Researcher: The target is an HTH LytTR-type domain-containing protein from Flavobacteriaceae, possibly a single domain of it: MTISGKNKSETLKIFESDFVFAKAQQNYVDVYYKTEIGIEQKTFRNTLSNIMKQLPKAWQVHRSYLVNLDYLTSLEGNARKRFMRISETEETIPISQVYYEALHKRLSN

The starting nanobody, numbered sequentially along its chain, is: QVQLQESGGGLVQAGGSLRLSCTTSGLGDGILQVSWFRQAPGEEREFVGAINLVRGTTDYADSVKGRFTISRDNAKNTFYLQMNSLKTEDTAVYYCAASHSVNVRRVEEFNYWGQGTQVTVSS

This is the structural model for those sequences.
């Protein structure tokens, strides 16, 4: 699959299974993906919504985070502060209450 | 709250088959894996098999691989352990358990347990 920013020179070609997670900051999205040497990151000038449309395995879990649920290793926290851990990184990913119900339904099926 | 209840245990002759059920509630409270364990008298609980609720994949201990199969019926909130080609060594109390983590096999990784159901395999 190919991921592009608003700038046509900003492209990334990866397998769908190599996408790990994405994090929005201001007008940019950092996309984290697997390579043969580990986890790498590429930054795109784009919105999280537009990046998500290009990522078939992306699940939104927070207004600023997309995750490939194939990498999910644990769900932690309580009703006031929920987060997940994923393989390949030590970063914890927050889960906002708005997105938790949809995630809960996905995991219950 | 997460609740689990095993059923379907009993007496069966070696070479026979038996299907255990684990009826569940509350799994949507962050449960990612359901697993079967067993405990023979005087032994520690040992991992039998698991189903990953995110990916739908299964994992089995070497001692049961090819003989036991885990499946799920979402409409009934029930997980099954189909046990074929049973051996006297399979005699144990069987437990289903649930974890907030995937790819785990150790007893301490599981937060919720059923009460167990006895399986006895006679020669």
């Amino acid at each position: 699959m190919t991921i592009s920013g608003k700038n046509k020179s900003e492209t990334l070609k990866i397998f769908e299974s190599d996408f790990v997670f994405a994090k929005a900051q201001q007008n940019y999205v950092d996309v984290y993906y697997k390579t043969e040497i580990g986890i790498e990151q590429k930054t795109f000038r784009n919105t999280l919504s537009n990046i998500m449309k290009q990522l078939p395995k992306a699940w939104q879990v927070h207004r600023s985070y997309l995750v490939n649920l194939d990498y999910l290793t644990s769900l932690e926290g309580n009703a006031r502060k929920r987060f997940m851990r994923i393989s390949e990184t030590e970063e914890t990913i927050p889960i906002s209450q708005v997105y938790y119900e949809a995630l809960h339904k996905r995991l219950s099926n | 709250q997460v609740q689990l209840q095993e059923s379907g245990g009993g007496l069966v002759q070696a070479g026979g088959s038996l299907r255990l059920s684990c009826t569940t509630s509350g799994l949507g409270d962050g449960i990612l894996q359901v697993s079967w364990f067993r405990q023979a008298p005087g032994e520690e609980r040992e991992f039998v098999g698991a189903i990953n609720l995110v990916r739908g994949t299964t994992d089995y201990a070497d001692s049961v691989k090819g003989r036991f199969t885990i499946s799920r019926d979402n409409a009934k909130n029930t997980f099954y352990l189909q046990m074929n080609s049973l051996k006297t060594e399979d005699t144990a109390v069987y437990y289903c358990a649930a974890s907030h983590s995937v790819n785990v096999r150790r007893v301490e990784e599981f937060n919720y347990w059923g009460q167990g159901t006895q399986v006895t395999v006679s020669s």

Modeller: The structures and binding effects here are all model predictions, so experiments might show something different.

Researcher: What does S101G do in the nanobody's CDR3?

Modeller: It ranks lower than the starting design, which remains the incumbent. Ser101 only grazes Thr73 and Ser74 on a target strand, yet with glycine the model cannot place the binder reliably. The nanobody's neighbouring His100 and Val102 form backbone hydrogen bonds with that strand, so added flexibility may unsettle the pairing.

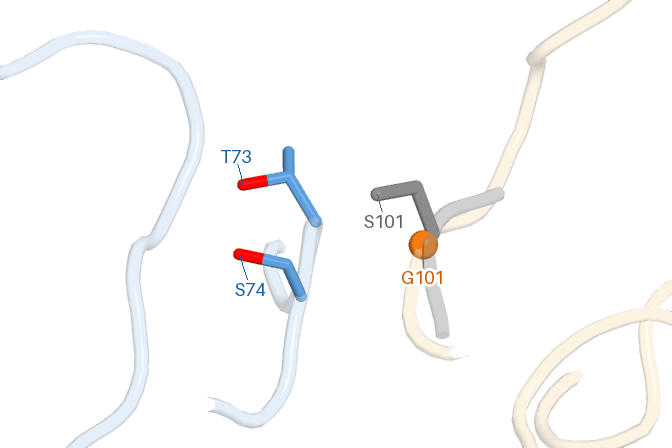
S101G beside target Thr73 and Ser74, with the old side chain gray, the new one orange and target residues blue. These views use one predicted model apiece and draw its polar contacts as dashes; a bond that most other predictions lack is treated as absent in the text.

Researcher: How does L32F in CDR1 fare?

Modeller: It is a predicted loss. Leu32 nestles against the target's Leu72, Ser74, Leu75 and Leu107, a mostly hydrophobic patch. Phenylalanine keeps the greasy character, but the binding mode becomes uncertain, perhaps because a flat, rigid ring fits poorly where a branched chain sat.

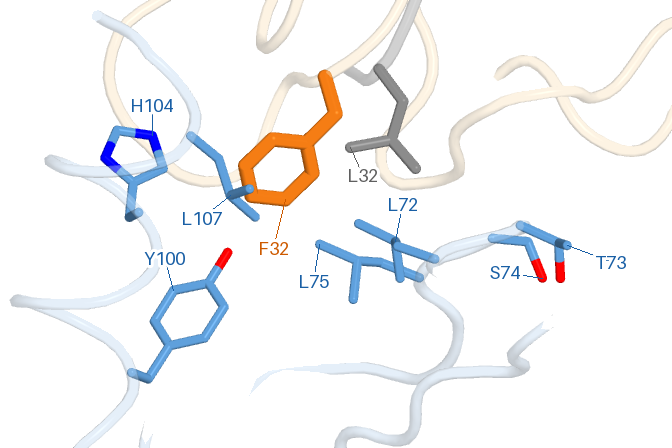
L32F with target Leu72, Ser74, Leu75 and Leu107 among the surrounding residues.

Researcher: And L32Y?

Modeller: Predicted affinity decreases. No dependable arrangement replaces leucine's contacts with the patch. Tyrosine probably shares the ring's shape problem, and its hydroxyl would need a polar partner among the target's leucines.

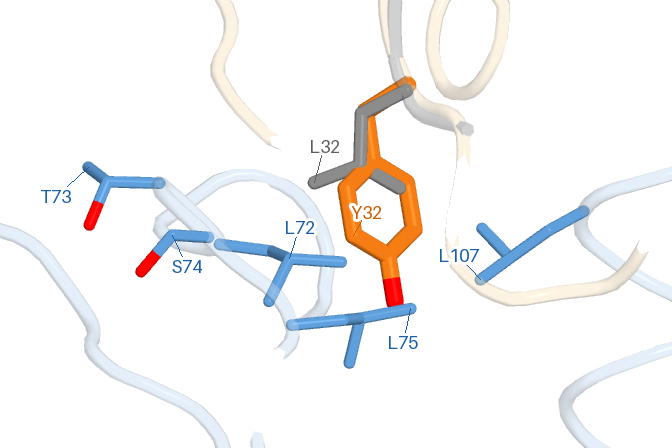
L32Y laid onto the earlier design's pose, near target Leu72, Ser74, Leu75 and Leu107.

Researcher: What about L32R?

Modeller: This mutant is less likely to bind, by the model, and its position on the target is unresolved. Arginine is flexible, but burying its charge against the target's Leu72, Leu75 and Leu107 would presumably be costly.

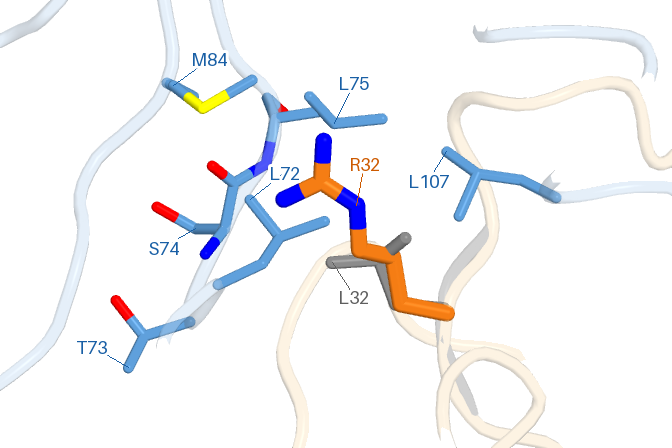
L32R laid onto the earlier design's pose, with target residues including Leu72, Leu75, Met84 and Leu107.

Researcher: What happens with S101P in CDR3?

Modeller: The edit is predicted to diminish binding. Serine's light touch on the target's Thr73 and Ser74 gives way to an ill-defined complex. Proline restricts the backbone and removes its amide hydrogen, which may distort this strand-like stretch.

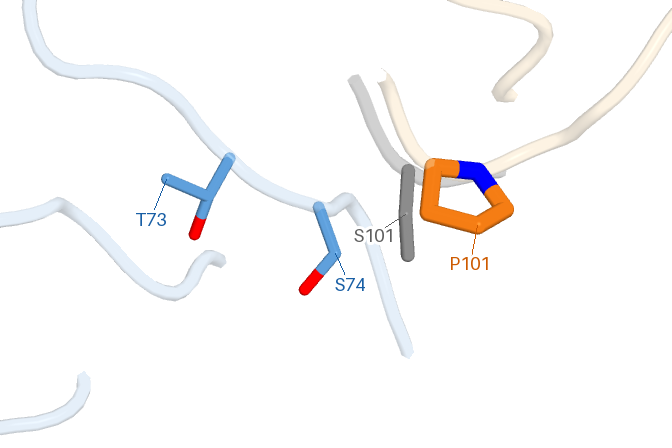
S101P next to target Thr73 and Ser74.

Researcher: One position along, how does V102K compare?

Modeller: It ranks below the incumbent. Val102 hydrogen-bonds backbone to backbone with the target's Thr73 and also rests against that residue. Lysine could in principle keep the bond, but the model finds no convincing placement. Valine's compact, beta-branched shape favors extended backbone, and that may be what is missed.

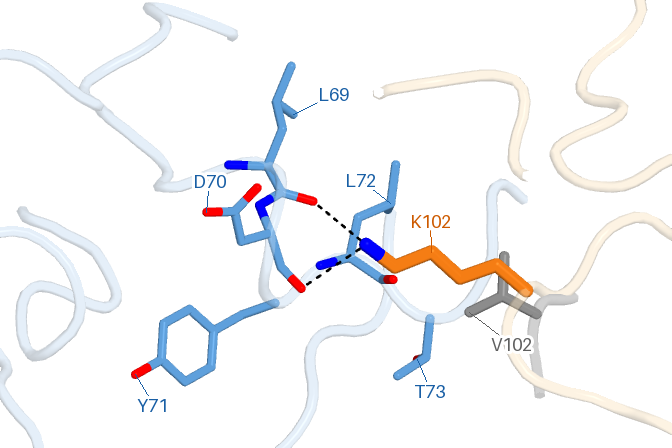
V102K alongside the target stretch from Leu69 to Thr73.

Researcher: What is the result of L32A in CDR1?

Modeller: A predicted loss, with no trustworthy picture of the complex. Alanine's methyl group probably cannot cover the target leucines that Leu32 reaches. With larger and smaller replacements both ranking lower, the patch seems to select for size and shape as well as hydrophobicity.

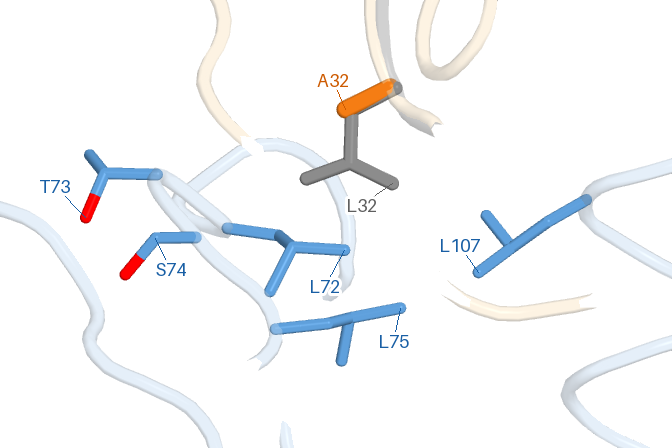
L32A laid onto the earlier design's pose, facing target Leu72, Ser74, Leu75 and Leu107.

Researcher: How does V102Y do in CDR3?

Modeller: Predicted affinity decreases. Valine's backbone bond and close fit with the target's Thr73 have no reliable counterpart in the mutant. Tyrosine is comfortable in strands too, so strand preference alone seems insufficient. Like lysine, it may simply be too long here.

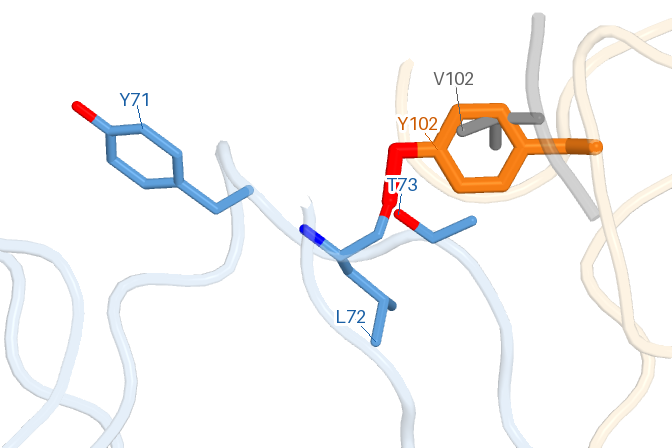
V102Y near target Tyr71, Leu72 and Thr73.

Researcher: And S101L?

Modeller: The mutant ranks lower, and its docking is uncertain. Leucine offers more surface than serine, but the target's Thr73 and Ser74, which serine just brushes, are small and polar. They may offer little to a larger, greasy side chain.

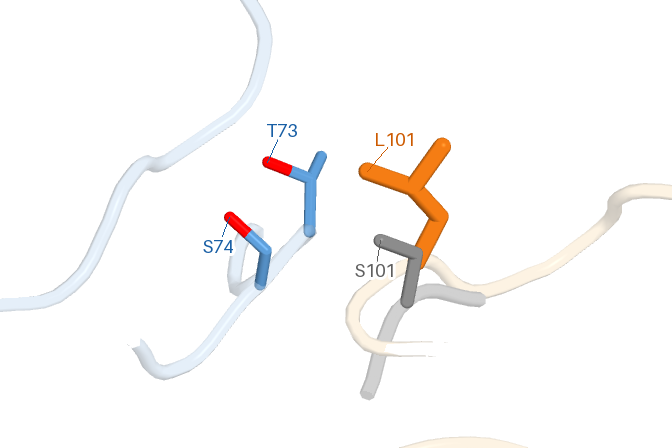
S101L opposite target Thr73 and Ser74.

Researcher: Turning to CDR2, what does V54R do?

Modeller: It is predicted to diminish binding. Val54 lies against the target's helical Leu69 and Leu107, while its backbone hydrogen-bonds to Arg106. With arginine the model settles on no clear binding mode. A long cation plausibly suits neither the leucines nor the positive charge of Arg106.

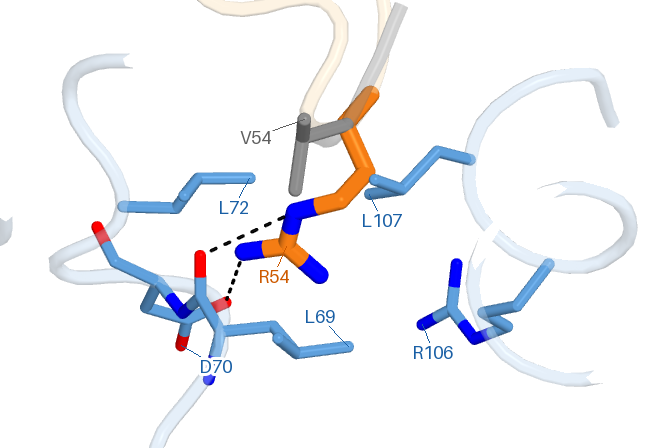
V54R with target Leu69, Asp70, Leu72, Arg106 and Leu107.

Researcher: What about D29A in CDR1?

Modeller: By the model, that mutant is less likely to bind. Asp29 makes only glancing contact with the target's Tyr100 and His104, yet alanine leaves the whole placement in doubt. Those contacts do not explain the result, though the acidic group may matter to the loop's shape or charge.

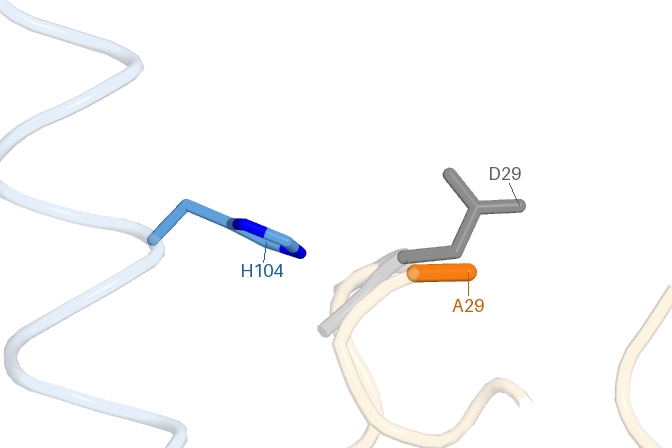
D29A near target His104.

Researcher: How does R55H in CDR2 turn out?

Modeller: It ranks about level with the incumbent and is not carried forward. Arg55 skims the target's Asp70, whereas histidine lies against Leu69 and Asp70 and hydrogen-bonds to the Leu69 backbone. The closer fit may be offset by losing a positive charge near Asp70. Added contacts need not raise predicted affinity.

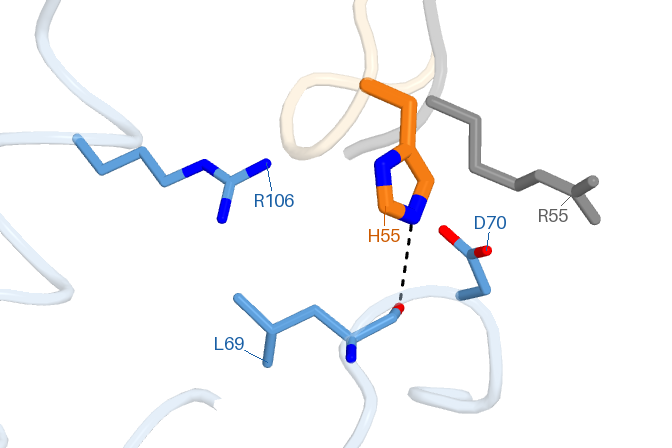
R55H beside target Leu69, Asp70 and Arg106.

Researcher: What comes of S101Y in CDR3?

Modeller: A predicted loss. Where serine lightly meets the target's Thr73 and Ser74, tyrosine yields no credible arrangement. It retains a hydroxyl, but holds it far out on a bulky ring, which suggests that the group alone cannot stand in for serine.

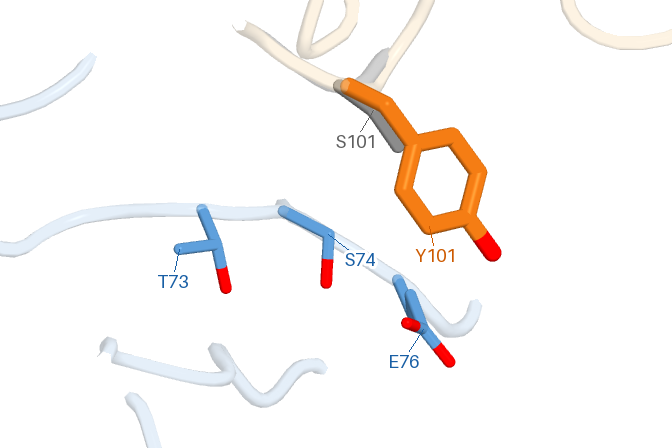
S101Y with target Thr73, Ser74 and Glu76.

Researcher: How does G28R in CDR1 fare?

Modeller: It is predicted to boost binding and becomes the incumbent. Gly28 offers just a backbone hydrogen bond to the target's His104. Arg28 bonds through its backbone to Tyr100 instead, forms a salt bridge with Glu101 and leans on His104. Its length and charge appear well matched to this helix face. Elsewhere, the nanobody's Val54 gains contact with target Leu72, and its framework Asn74 gains a hydrogen bond to the backbone of target Ser108, so the benefit may extend beyond the salt bridge.

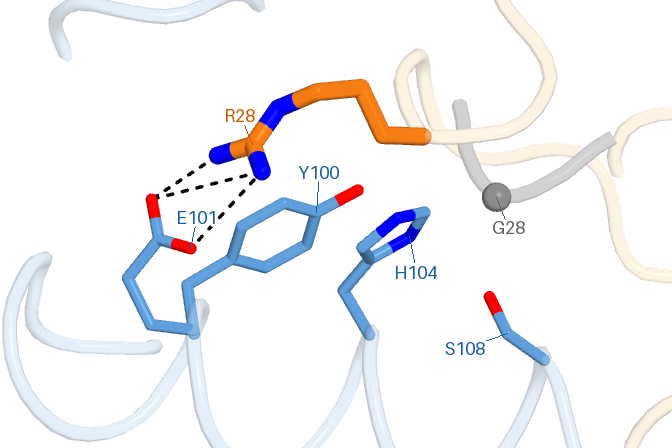
G28R against target Tyr100, Glu101, His104 and Ser108.

Researcher: With Arg28 in place, what does D29E do next door?

Modeller: Predicted affinity increases, and this mutant takes over as the incumbent. Asp29 now sits at the fringe of the target's Arg82 and Tyr100, while Glu29 forms a salt bridge with Arg82. The extra methylene probably brings the charge within reach. Together with the earlier alanine result, this points to a preference for an acid here.

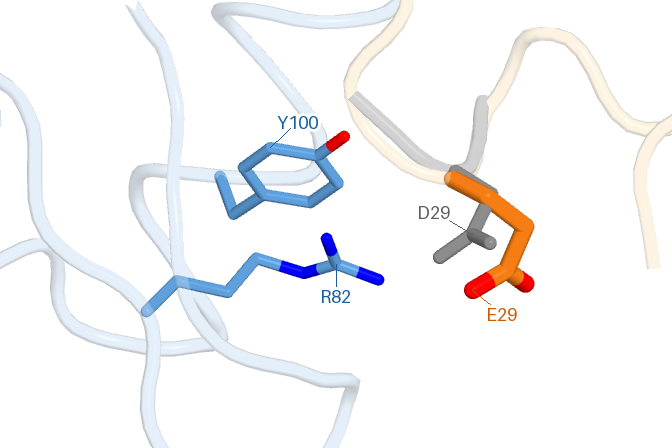
D29E with target Arg82 and Tyr100.

Researcher: On that background, what about S101T in CDR3?

Modeller: Predicted binding is essentially unchanged, so serine stays. Threonine turns a faint contact with the target's Thr73 and Ser74 into a closer fit against Ser74. Unlike glycine, proline, leucine and tyrosine, it keeps a small hydroxyl-bearing side chain, which may be why it is tolerated. Those others were compared on the starting design, however.

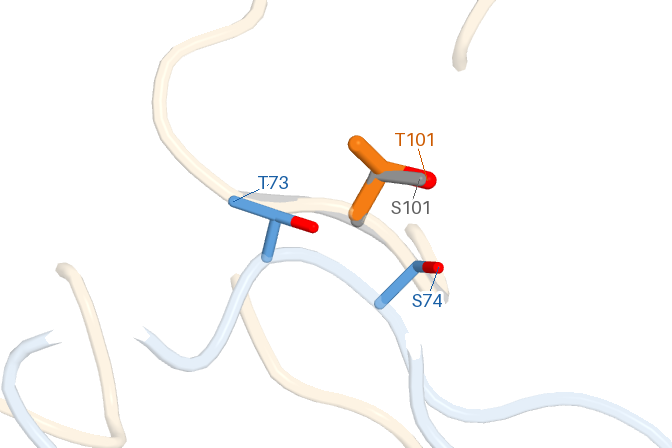
S101T beside target Thr73 and Ser74.

Researcher: What is the effect of L27M in CDR1?

Modeller: It is a predicted gain, and the new incumbent keeps Met27 with Arg28 and Glu29. Both leucine and methionine make only marginal contact with the target's His104, so direct contacts do not account for it. The nanobody's Leu32 picks up a contact with target Leu107, seen at the start but absent from the previous incumbent, while Glu29 loses its salt bridge to target Arg82. Methionine may let CDR1 settle differently.

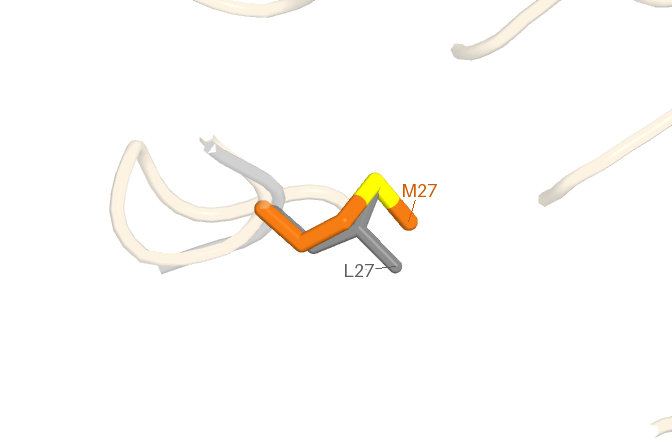
L27M, with no target residue close enough to be drawn.

Researcher: How does V54R in CDR2 do on this incumbent?

Modeller: It ranks far lower, and valine stays. Val54 now contacts the target's Leu69, Leu72 and Leu107 and keeps its backbone bond to Arg106. Arginine again leaves the complex without a reliable geometry. The same result on both backgrounds supports the inference that this leucine cluster accommodates a long, charged side chain poorly.

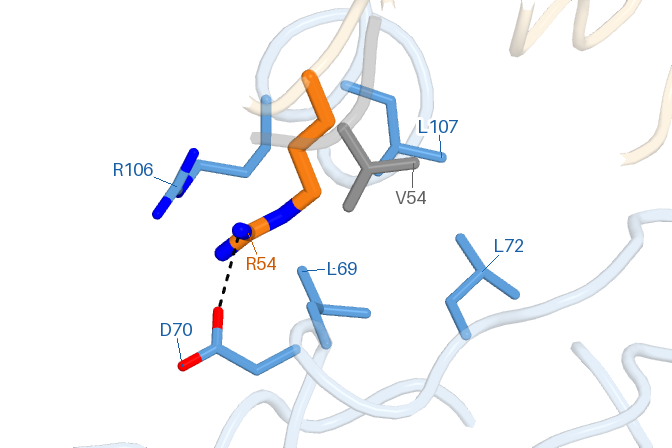
V54R amid target Leu69, Asp70, Leu72, Arg106 and Leu107.

Researcher: Which design ranks highest overall?

Modeller: The one carrying L27M/G28R/D29E, all in CDR1. It shows a large predicted gain over the start, though confidence in its interface is only moderate. Its sequence is: QVQLQESGGGLVQAGGSLRLSCTTSGMREGILQVSWFRQAPGEEREFVGAINLVRGTTDYADSVKGRFTISRDNAKNTFYLQMNSLKTEDTAVYYCAASHSVNVRRVEEFNYWGQGTQVTVSS

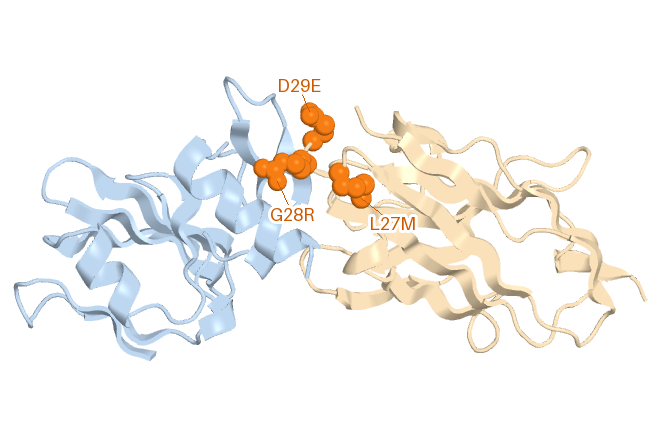
The whole final complex, with the target pale blue, the binder pale orange and side chains that differ from the start as orange spheres.

Researcher: So what does this target want from a binder?

Modeller: The predictions favor medium or small aliphatic side chains on its leucine-rich surface. The binder's Leu32 covers target Leu72, Ser74, Leu75 and Leu107, and its Val54 meets Leu69, Leu72 and Leu107. They also favor backbone pairing with the target strand, from binder His100 to Leu75 and from binder Val102 to Thr73, with serine or threonine between them at 101.

Along the target helix, the model prefers arginine at binder position 28, reaching Glu101 and His104, while the backbones of Arg28 and Gly30 bond to target Tyr100. Glutamate at 29 and methionine at 27 are favored too, although the final model lacks the Glu29 salt bridge and methionine's role seems indirect. The framework's Arg72 and Asn74 hydrogen-bond to the backbones of target Leu107 and Ser108 respectively, but no edit tests them. Position 55 accepts arginine or histidine.

The predictions argue against aromatic rings, arginine or alanine at binder position 32, arginine at 54, and lysine or tyrosine at 102. They also disfavor glycine, proline or bulky side chains at 101, and trading the acid at 29 for alanine.